# Design review of a nanobody against a YlxR domain-containing protein

The starting design was a 116-residue nanobody (VHH) that lay along a helical stretch near the C-terminal end of its target, a YlxR domain-containing protein. Every structure and binding outcome here was predicted by computation, and none came from an experiment.

Target sequence: MKQKKTPMRKSLVSNEQFPKKDLLRIAYNKEGEISIDPSGKAHGRGAYIAILNKEAREAKKKRVFDRAFQTKIADEFYDELITYVEHLVARRELESATYSADLAPDYD

Starting nanobody: QLQLVESGGGLVQAGGSLRLSCTASGSTKVIGWFRQGPGKEREFVAYITVIFGEIYYADSVKGRFTISRDNAKNTLYLQMNSLKSEDTAVYYCAAVPVGPDVKVVWGKGTRVTVSS

In silico complex, binder last:
Amino acid sequence: MKQKKTPMRKSLVSNEQFPKKDLLRIAYNKEGEISIDPSGKAHGRGAYIAILNKEAREAKKKRVFDRAFQTKIADEFYDELITYVEHLVARRELESATYSADLAPDYD
Amino acid sequence: QLQLVESGGGLVQAGGSLRLSCTASGSTKVIGWFRQGPGKEREFVAYITVIFGEIYYADSVKGRFTISRDNAKNTLYLQMNSLKSEDTAVYYCAAVPVGPDVKVVWGKGTRVTVSS
Repeated sequence: MKQKKTPMRKSLVSNEQFPKKDLLRIAYNKEGEISIDPSGKAHGRGAYIAILNKEAREAKKKRVFDRAFQTKIADEFYDELITYVEHLVARRELESATYSADLAPDYD
Repeated sequence: QLQLVESGGGLVQAGGSLRLSCTASGSTKVIGWFRQGPGKEREFVAYITVIFGEIYYADSVKGRFTISRDNAKNTLYLQMNSLKSEDTAVYYCAAVPVGPDVKVVWGKGTRVTVSS
């Protein structure tokens, strides 16, 4: 059996390390544009936050990307990020339901 | 409180088609279909994310099943083509509602029987 170690990265919000699969990359390119980068392929400097609703909300509250990229980041980007992280968390919750005892039928 | 009501199940011959519907009483972040065949564990079939429109399918149904939504009717569809006996199951709609609750809400299910 072959085990592959997952790369670890720090969350910009918590400064804790997470497996890269549990993080969302935010890219800042040389044109000064910030973007949500779920594939990891966007050009530019990268920063990571954990895929947790509290992380996205704290990122806005503390304006972590303004400091990291040394520029004013629009509120609209932070709001988009909160929405996108909520989407990823909800997707993960639905996917994980296929493997839990909650799938045992109360309805049959 | 979010409610999900499935419909469209029935008896169909192998190779045939059937369309399932799921009407949601409220807004959802993600909504999809699961199924449980006789003597089997409940398994993922397909889901769609509402705001971002991402669609995912289980490998066993890719190319045969199509998931879609009608936003105006708050209704999820599953078009099932080229049905096989292995597709026989109770099909459940499941969703994570908009709001602070992240717990999955389930419908009661609709039965699909594929005869050979």

Residues are numbered sequentially along each chain, without an antibody scheme. The binder's V30, F34, Y47 and V104 gathered around the target's L94, while its K29, V30 and V96 covered the target's A90. The binder's T49, F52, E54 and Y56 met a more polar patch formed by the target's Y84, H87 and R91. Each mutant was compared with the parent sequence, meaning the best design up to that point.

## The target's side chains from Y84 to L94

The first mutant, G32Y, put a tyrosine in place of a binder glycine that only grazed the target's L94. In this variant, the binder's predicted hold on the target was far weaker. No reliable bound structure emerged, possibly because a large ring had no room where the backbone ran so close to the helix. G32 was kept.

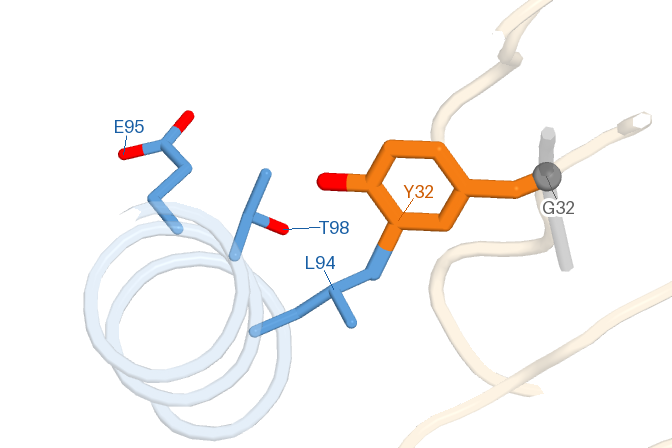
G32Y beside the target's L94, E95 and T98, with the old residue in gray, the new side chain in orange and target residues in blue. The close-ups each come from a single predicted structure, whose polar contacts are dashed; some don't hold up in repeat predictions, and the text doesn't count them.

F52I replaced a binder phenylalanine that rested against the target's Y84 and H87. Once it was introduced, the modelled interaction weakened sharply, and the binder could not be placed with confidence. A short, beta-branched side chain probably could not reproduce the broad contact of a ring with two aromatic neighbours.

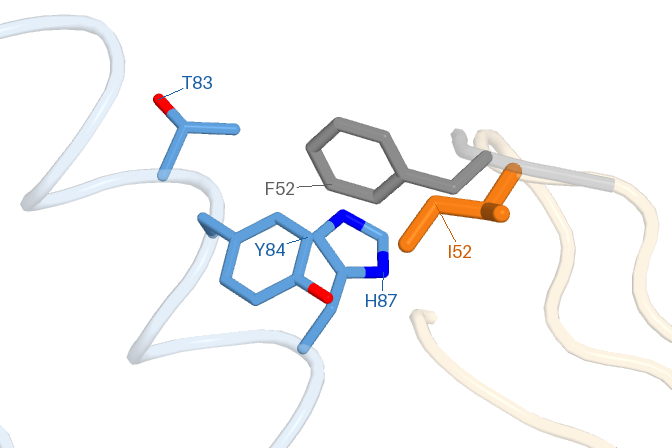
F52I with the target's T83, Y84 and H87.

F52L offered leucine to the same Y84 and H87 pair. The computed call was that binding was down, again without a dependable pose. Leucine cost less than isoleucine, but the two results together suggested that this site valued a flat aromatic surface beyond simple hydrophobicity. F52 stayed in the parent sequence.

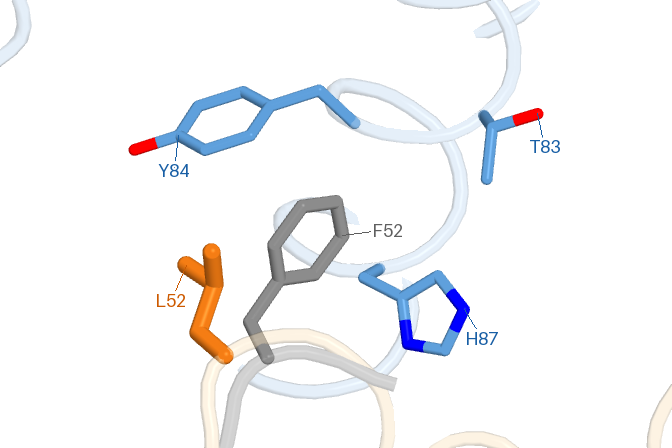
F52L with the target's T83, Y84 and H87.

The next mutant combined V96M and V102H. The binder's V96 lay against the target's A90, while its V102 only brushed the target's N53 and E93. Introduced together, the replacements were a large setback for predicted binding and left the bound arrangement uncertain. Methionine may have crowded the helix at A90, or histidine may have suited its surroundings poorly, but the effects could not be separated. Neither was retained.

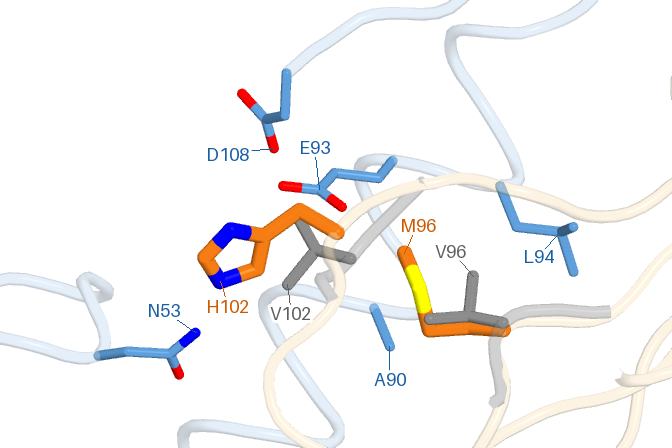
V96M and V102H with the target's N53, A90, E93, L94 and D108.

## Around the target's R91

Y47F removed the hydroxyl from a binder tyrosine that contacted the target's R91, L94 and E95 and formed a hydrogen bond to E95. By prediction, it left the binder gripping the target more tightly. Phenylalanine kept all three packing partners and gave up the hydrogen bond. The ring therefore seemed to be the useful part, and the bond may not have repaid the cost of stripping water from the hydroxyl and the glutamate. Y47F entered the parent sequence.

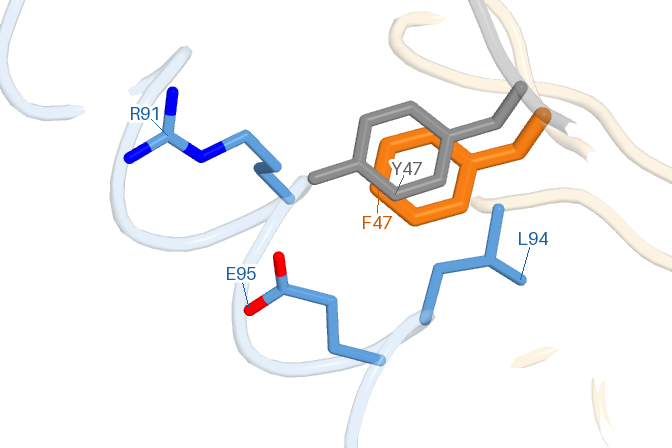
Y47F with the target's R91, L94 and E95.

E54Y and Y56W were made together. The binder's E54 formed a salt bridge with the target's R91 and both touched and hydrogen-bonded to H87, while the binder's Y56 lay against R91 and hydrogen-bonded to it. Taking on both replacements resulted in a large predicted loss of binding, with no trustworthy pose. The pair removed the negative charge facing the arginine and added bulk, which plausibly broke up this polar network, though neither replacement could be blamed alone. Both were discarded.

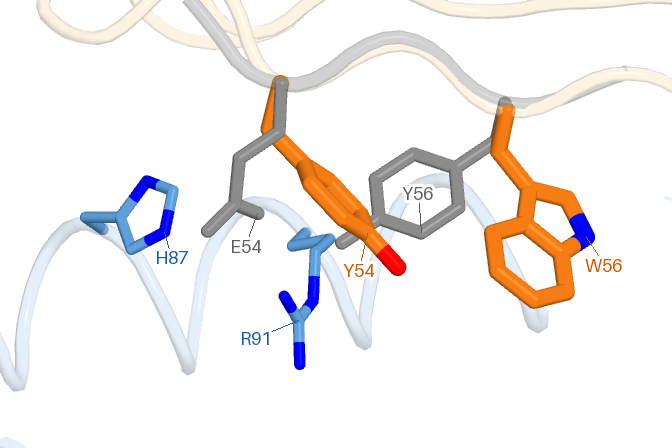
E54Y and Y56W, laid onto the earlier design's pose, with the target's H87 and R91.

F47V put a small branched side chain in place of the binder ring that spanned the target's R91, L94 and E95. In this variant, the binder's computed hold was weaker. Valine reached only R91, and the binder shifted. Its T49 left the target's H87, and its E54 lost both the hydrogen bond to H87 and the salt bridge to R91. New contacts from the binder's K29 and I51 to H87, and a hydrogen bond from E54 to the target's Y84, apparently did not compensate. F47 was kept, its ring having probably helped to seat the whole interface.

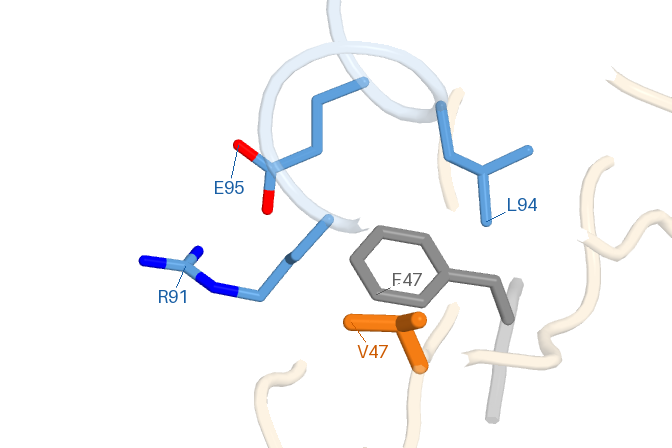
F47V with the target's R91, L94 and E95.

## The target's helix from T83 to A90

F52Y added a hydroxyl to the binder ring that, in the current parent sequence, touched the target's T83, Y84 and H87. Once it was introduced, the predicted interaction strengthened. Tyrosine kept the same partners, and elsewhere the binder's V102 settled against the target's V89. No hydrogen bond to the target appeared for the hydroxyl, so the local contacts did not explain the gain, although a small adjustment in seating may have contributed. F52Y was carried forward with Y47F.

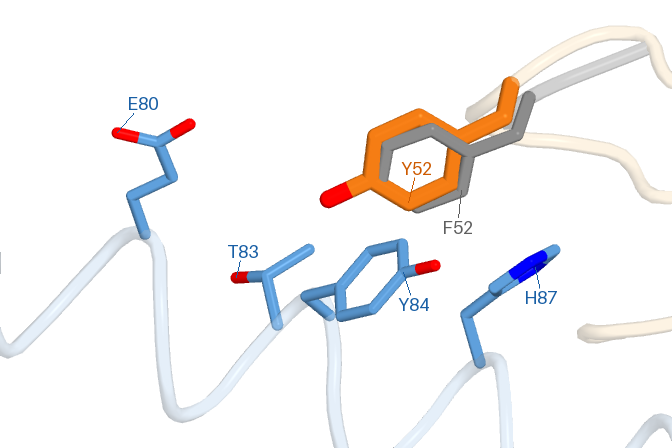
F52Y with the target's E80, T83, Y84 and H87.

K29Q exchanged a binder lysine that lay on the target's A90 for a neutral amide. Here the prediction was that binding was down. Glutamine still reached A90, while the binder's E54 stopped packing against the target's H87. Losing a positive charge near the target's E86 may have mattered, but the lysine had shown no salt bridge, so that reading was tentative. The replacement was dropped.

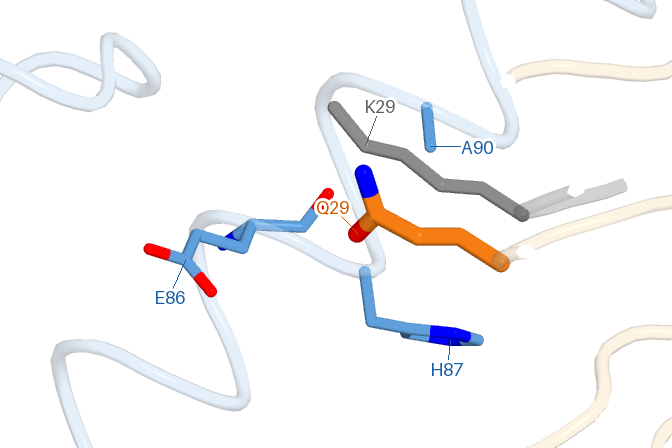
K29Q with the target's E86, H87 and A90.

## The surface around the target's L94

F47Y and V102P came as a pair. The first restored the hydroxyl on the binder ring facing the target's R91, L94 and E95, and the second replaced the valine touching the target's V89. Introduced into this binder, they were a setback for modelled binding. Y47 regained its hydrogen bond to E95, P102 left V89 and only skimmed the target's E93, and the binder's Y56 no longer packed against R91. The result agreed with the earlier preference for phenylalanine at 47, but proline could also have contributed. The parent sequence stood.

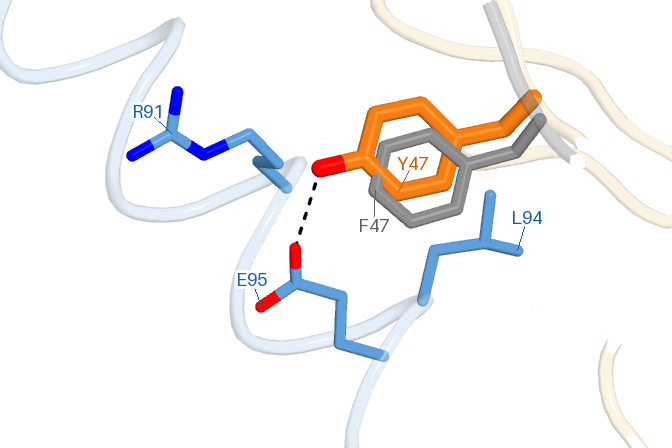
F47Y with the target's R91, L94 and E95.

F47K placed a flexible, charged chain where the binder's ring met the same three target residues. It was predicted to leave the binder holding the target far less tightly, and no convincing complex was obtained. Although E95 offered an opposite charge, lysine would also have sat near the positive R91 and probably covered L94 poorly. F47 remained.

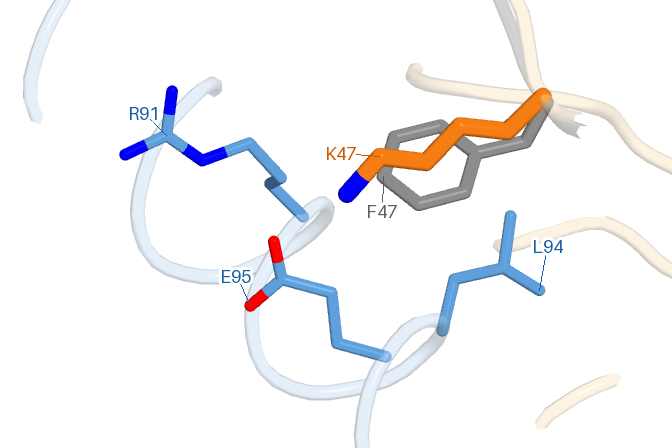
F47K, laid onto the earlier design's pose, with the target's R91, L94 and E95.

A94M lengthened the binder's A94, which made only glancing contact with the target's L94. Were the binder to take on this replacement, the expected result would be a large loss of binding. The mutant had no reliable pose and was set aside. As at binder position 32, a light contact may have marked a tight space with no cavity to fill.

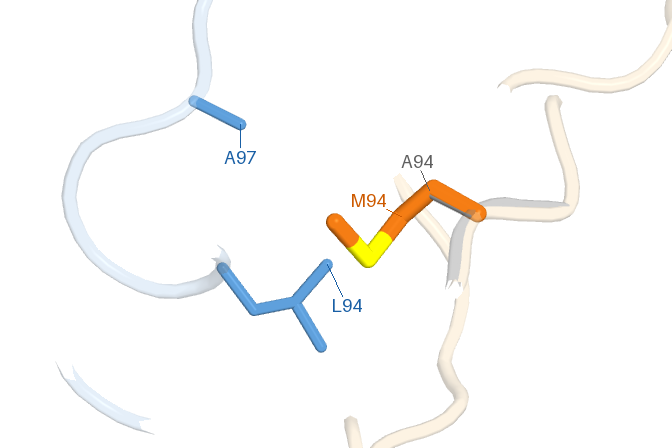
A94M, laid onto the earlier design's pose, with the target's L94 and A97.

## The T83 edge and the A90 face of the target

I51L moved the branch point of a binder side chain that leaned on the target's T83. In this variant, the binder's predicted hold was essentially unchanged. Leucine scarcely reached T83, and packing was also lost between the binder's Y52 and T83 and between its E54 and the target's H87. Those particular contacts thus appeared to contribute little. With nothing gained, I51 was kept.

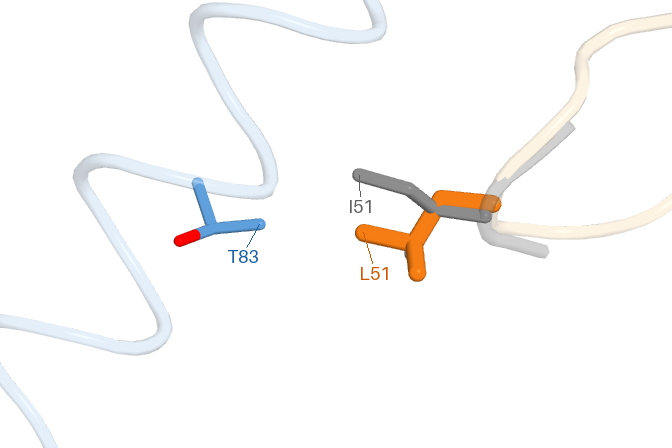
I51L with the target's T83.

V30W put the largest side chain where a binder valine fitted against the target's A90 and L94. Once it was introduced, the computed interaction weakened greatly, and the binder's position became uncertain. Valine probably already filled the space between these turns of the helix, so an indole would have pushed the partners apart. V30 stayed.

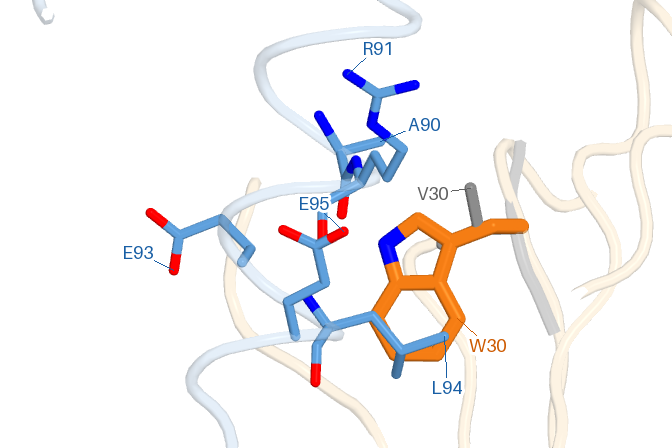
V30W, laid onto the earlier design's pose, with the target's A90, R91, E93, L94 and E95.

K29Y and K103R replaced two binder lysines, the first touching the target's A90 and the second making no consistent contact with the target. The computed call for the pair was that binding was up. Y29 kept A90 and added both packing and a hydrogen bond to the target's E86, whereas R103 only grazed the target's E93. The binder's V96 also gained contact with E93, while its Y52 lost packing against T83 and its E54 against H87. The contacts made tyrosine the more obvious explanation, but neither replacement was tested alone. Both joined the parent sequence.

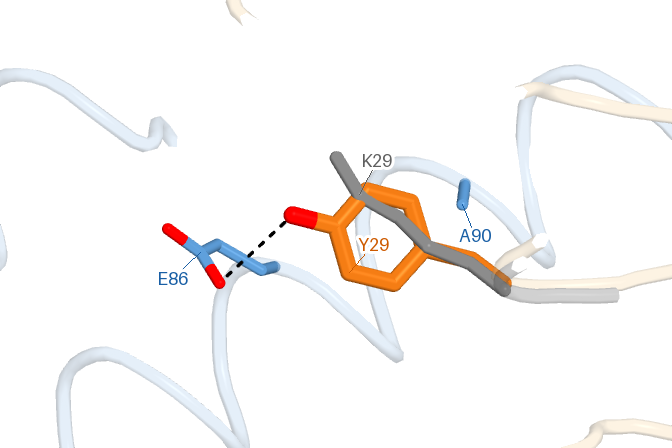
K29Y with the target's E86 and A90.

Y52F took the hydroxyl back off the binder ring lying against the target's Y84 and H87. Introduced into this binder, it was a large setback for predicted binding. Phenylalanine touched the same two residues, so the contacts did not account for the loss. The direction matched the earlier F52Y result, and the greater size suggested that the hydroxyl's value depended on the surrounding sequence. Y52 was retained.

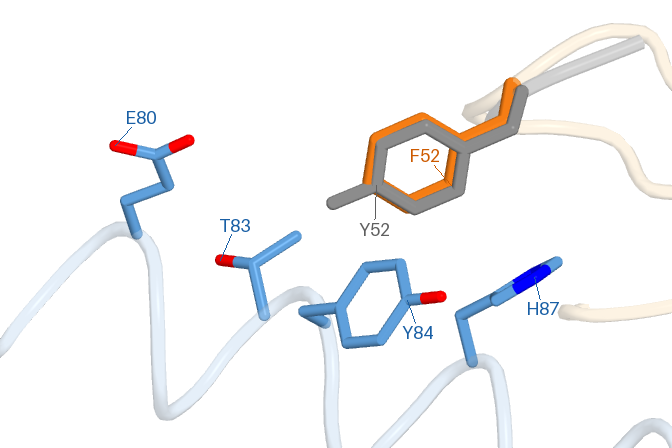
Y52F with the target's E80, T83, Y84 and H87.

## The interface as a whole

The best design carried K29Y, Y47F, F52Y and K103R. It was predicted to bind far better than the starting nanobody, and its interface was modelled with confidence.

Final nanobody: QLQLVESGGGLVQAGGSLRLSCTASGSTYVIGWFRQGPGKEREFVAFITVIYGEIYYADSVKGRFTISRDNAKNTLYLQMNSLKSEDTAVYYCAAVPVGPDVRVVWGKGTRVTVSS

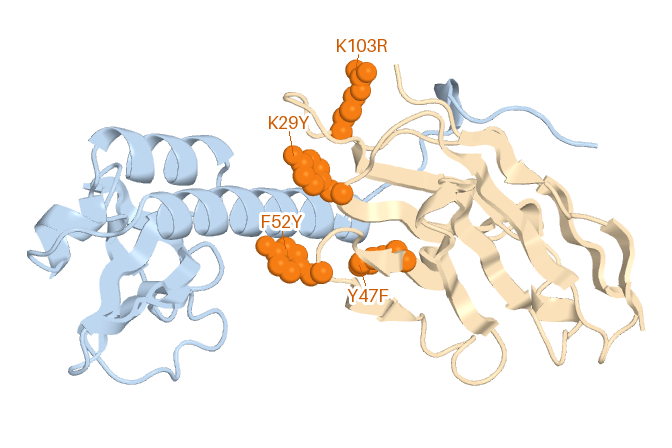
The final complex, with the target in pale blue, the binder in pale orange and the side chains that differ from the start as orange spheres.

The predictions favored a binder that laid aromatic rings along the target's helix. They preferred phenylalanine at binder position 47, against R91, L94 and E95, and tyrosine at 52, against Y84 and H87. Tyrosine at 29, reaching E86 and A90, was favored in company with arginine at 103. The binder's E54 and Y56 were best left as polar partners for the target's R91, with E54 also bonding to H87. In the final model, the binder's R42, Y92 and W106 met the target's Y99, and its V90 and R111 met the tail at Y107, with R111 also reaching D108, but none of these positions was varied.

Near the target's A90 and L94, the predictions favored keeping the binder's V30, G32 and A94 small. They argued against bulk at those positions, a short or positively charged side chain at 47, an aliphatic one at 52 and glutamine at 29, as well as the paired enlargements at 54 and 56 and at 96 and 102.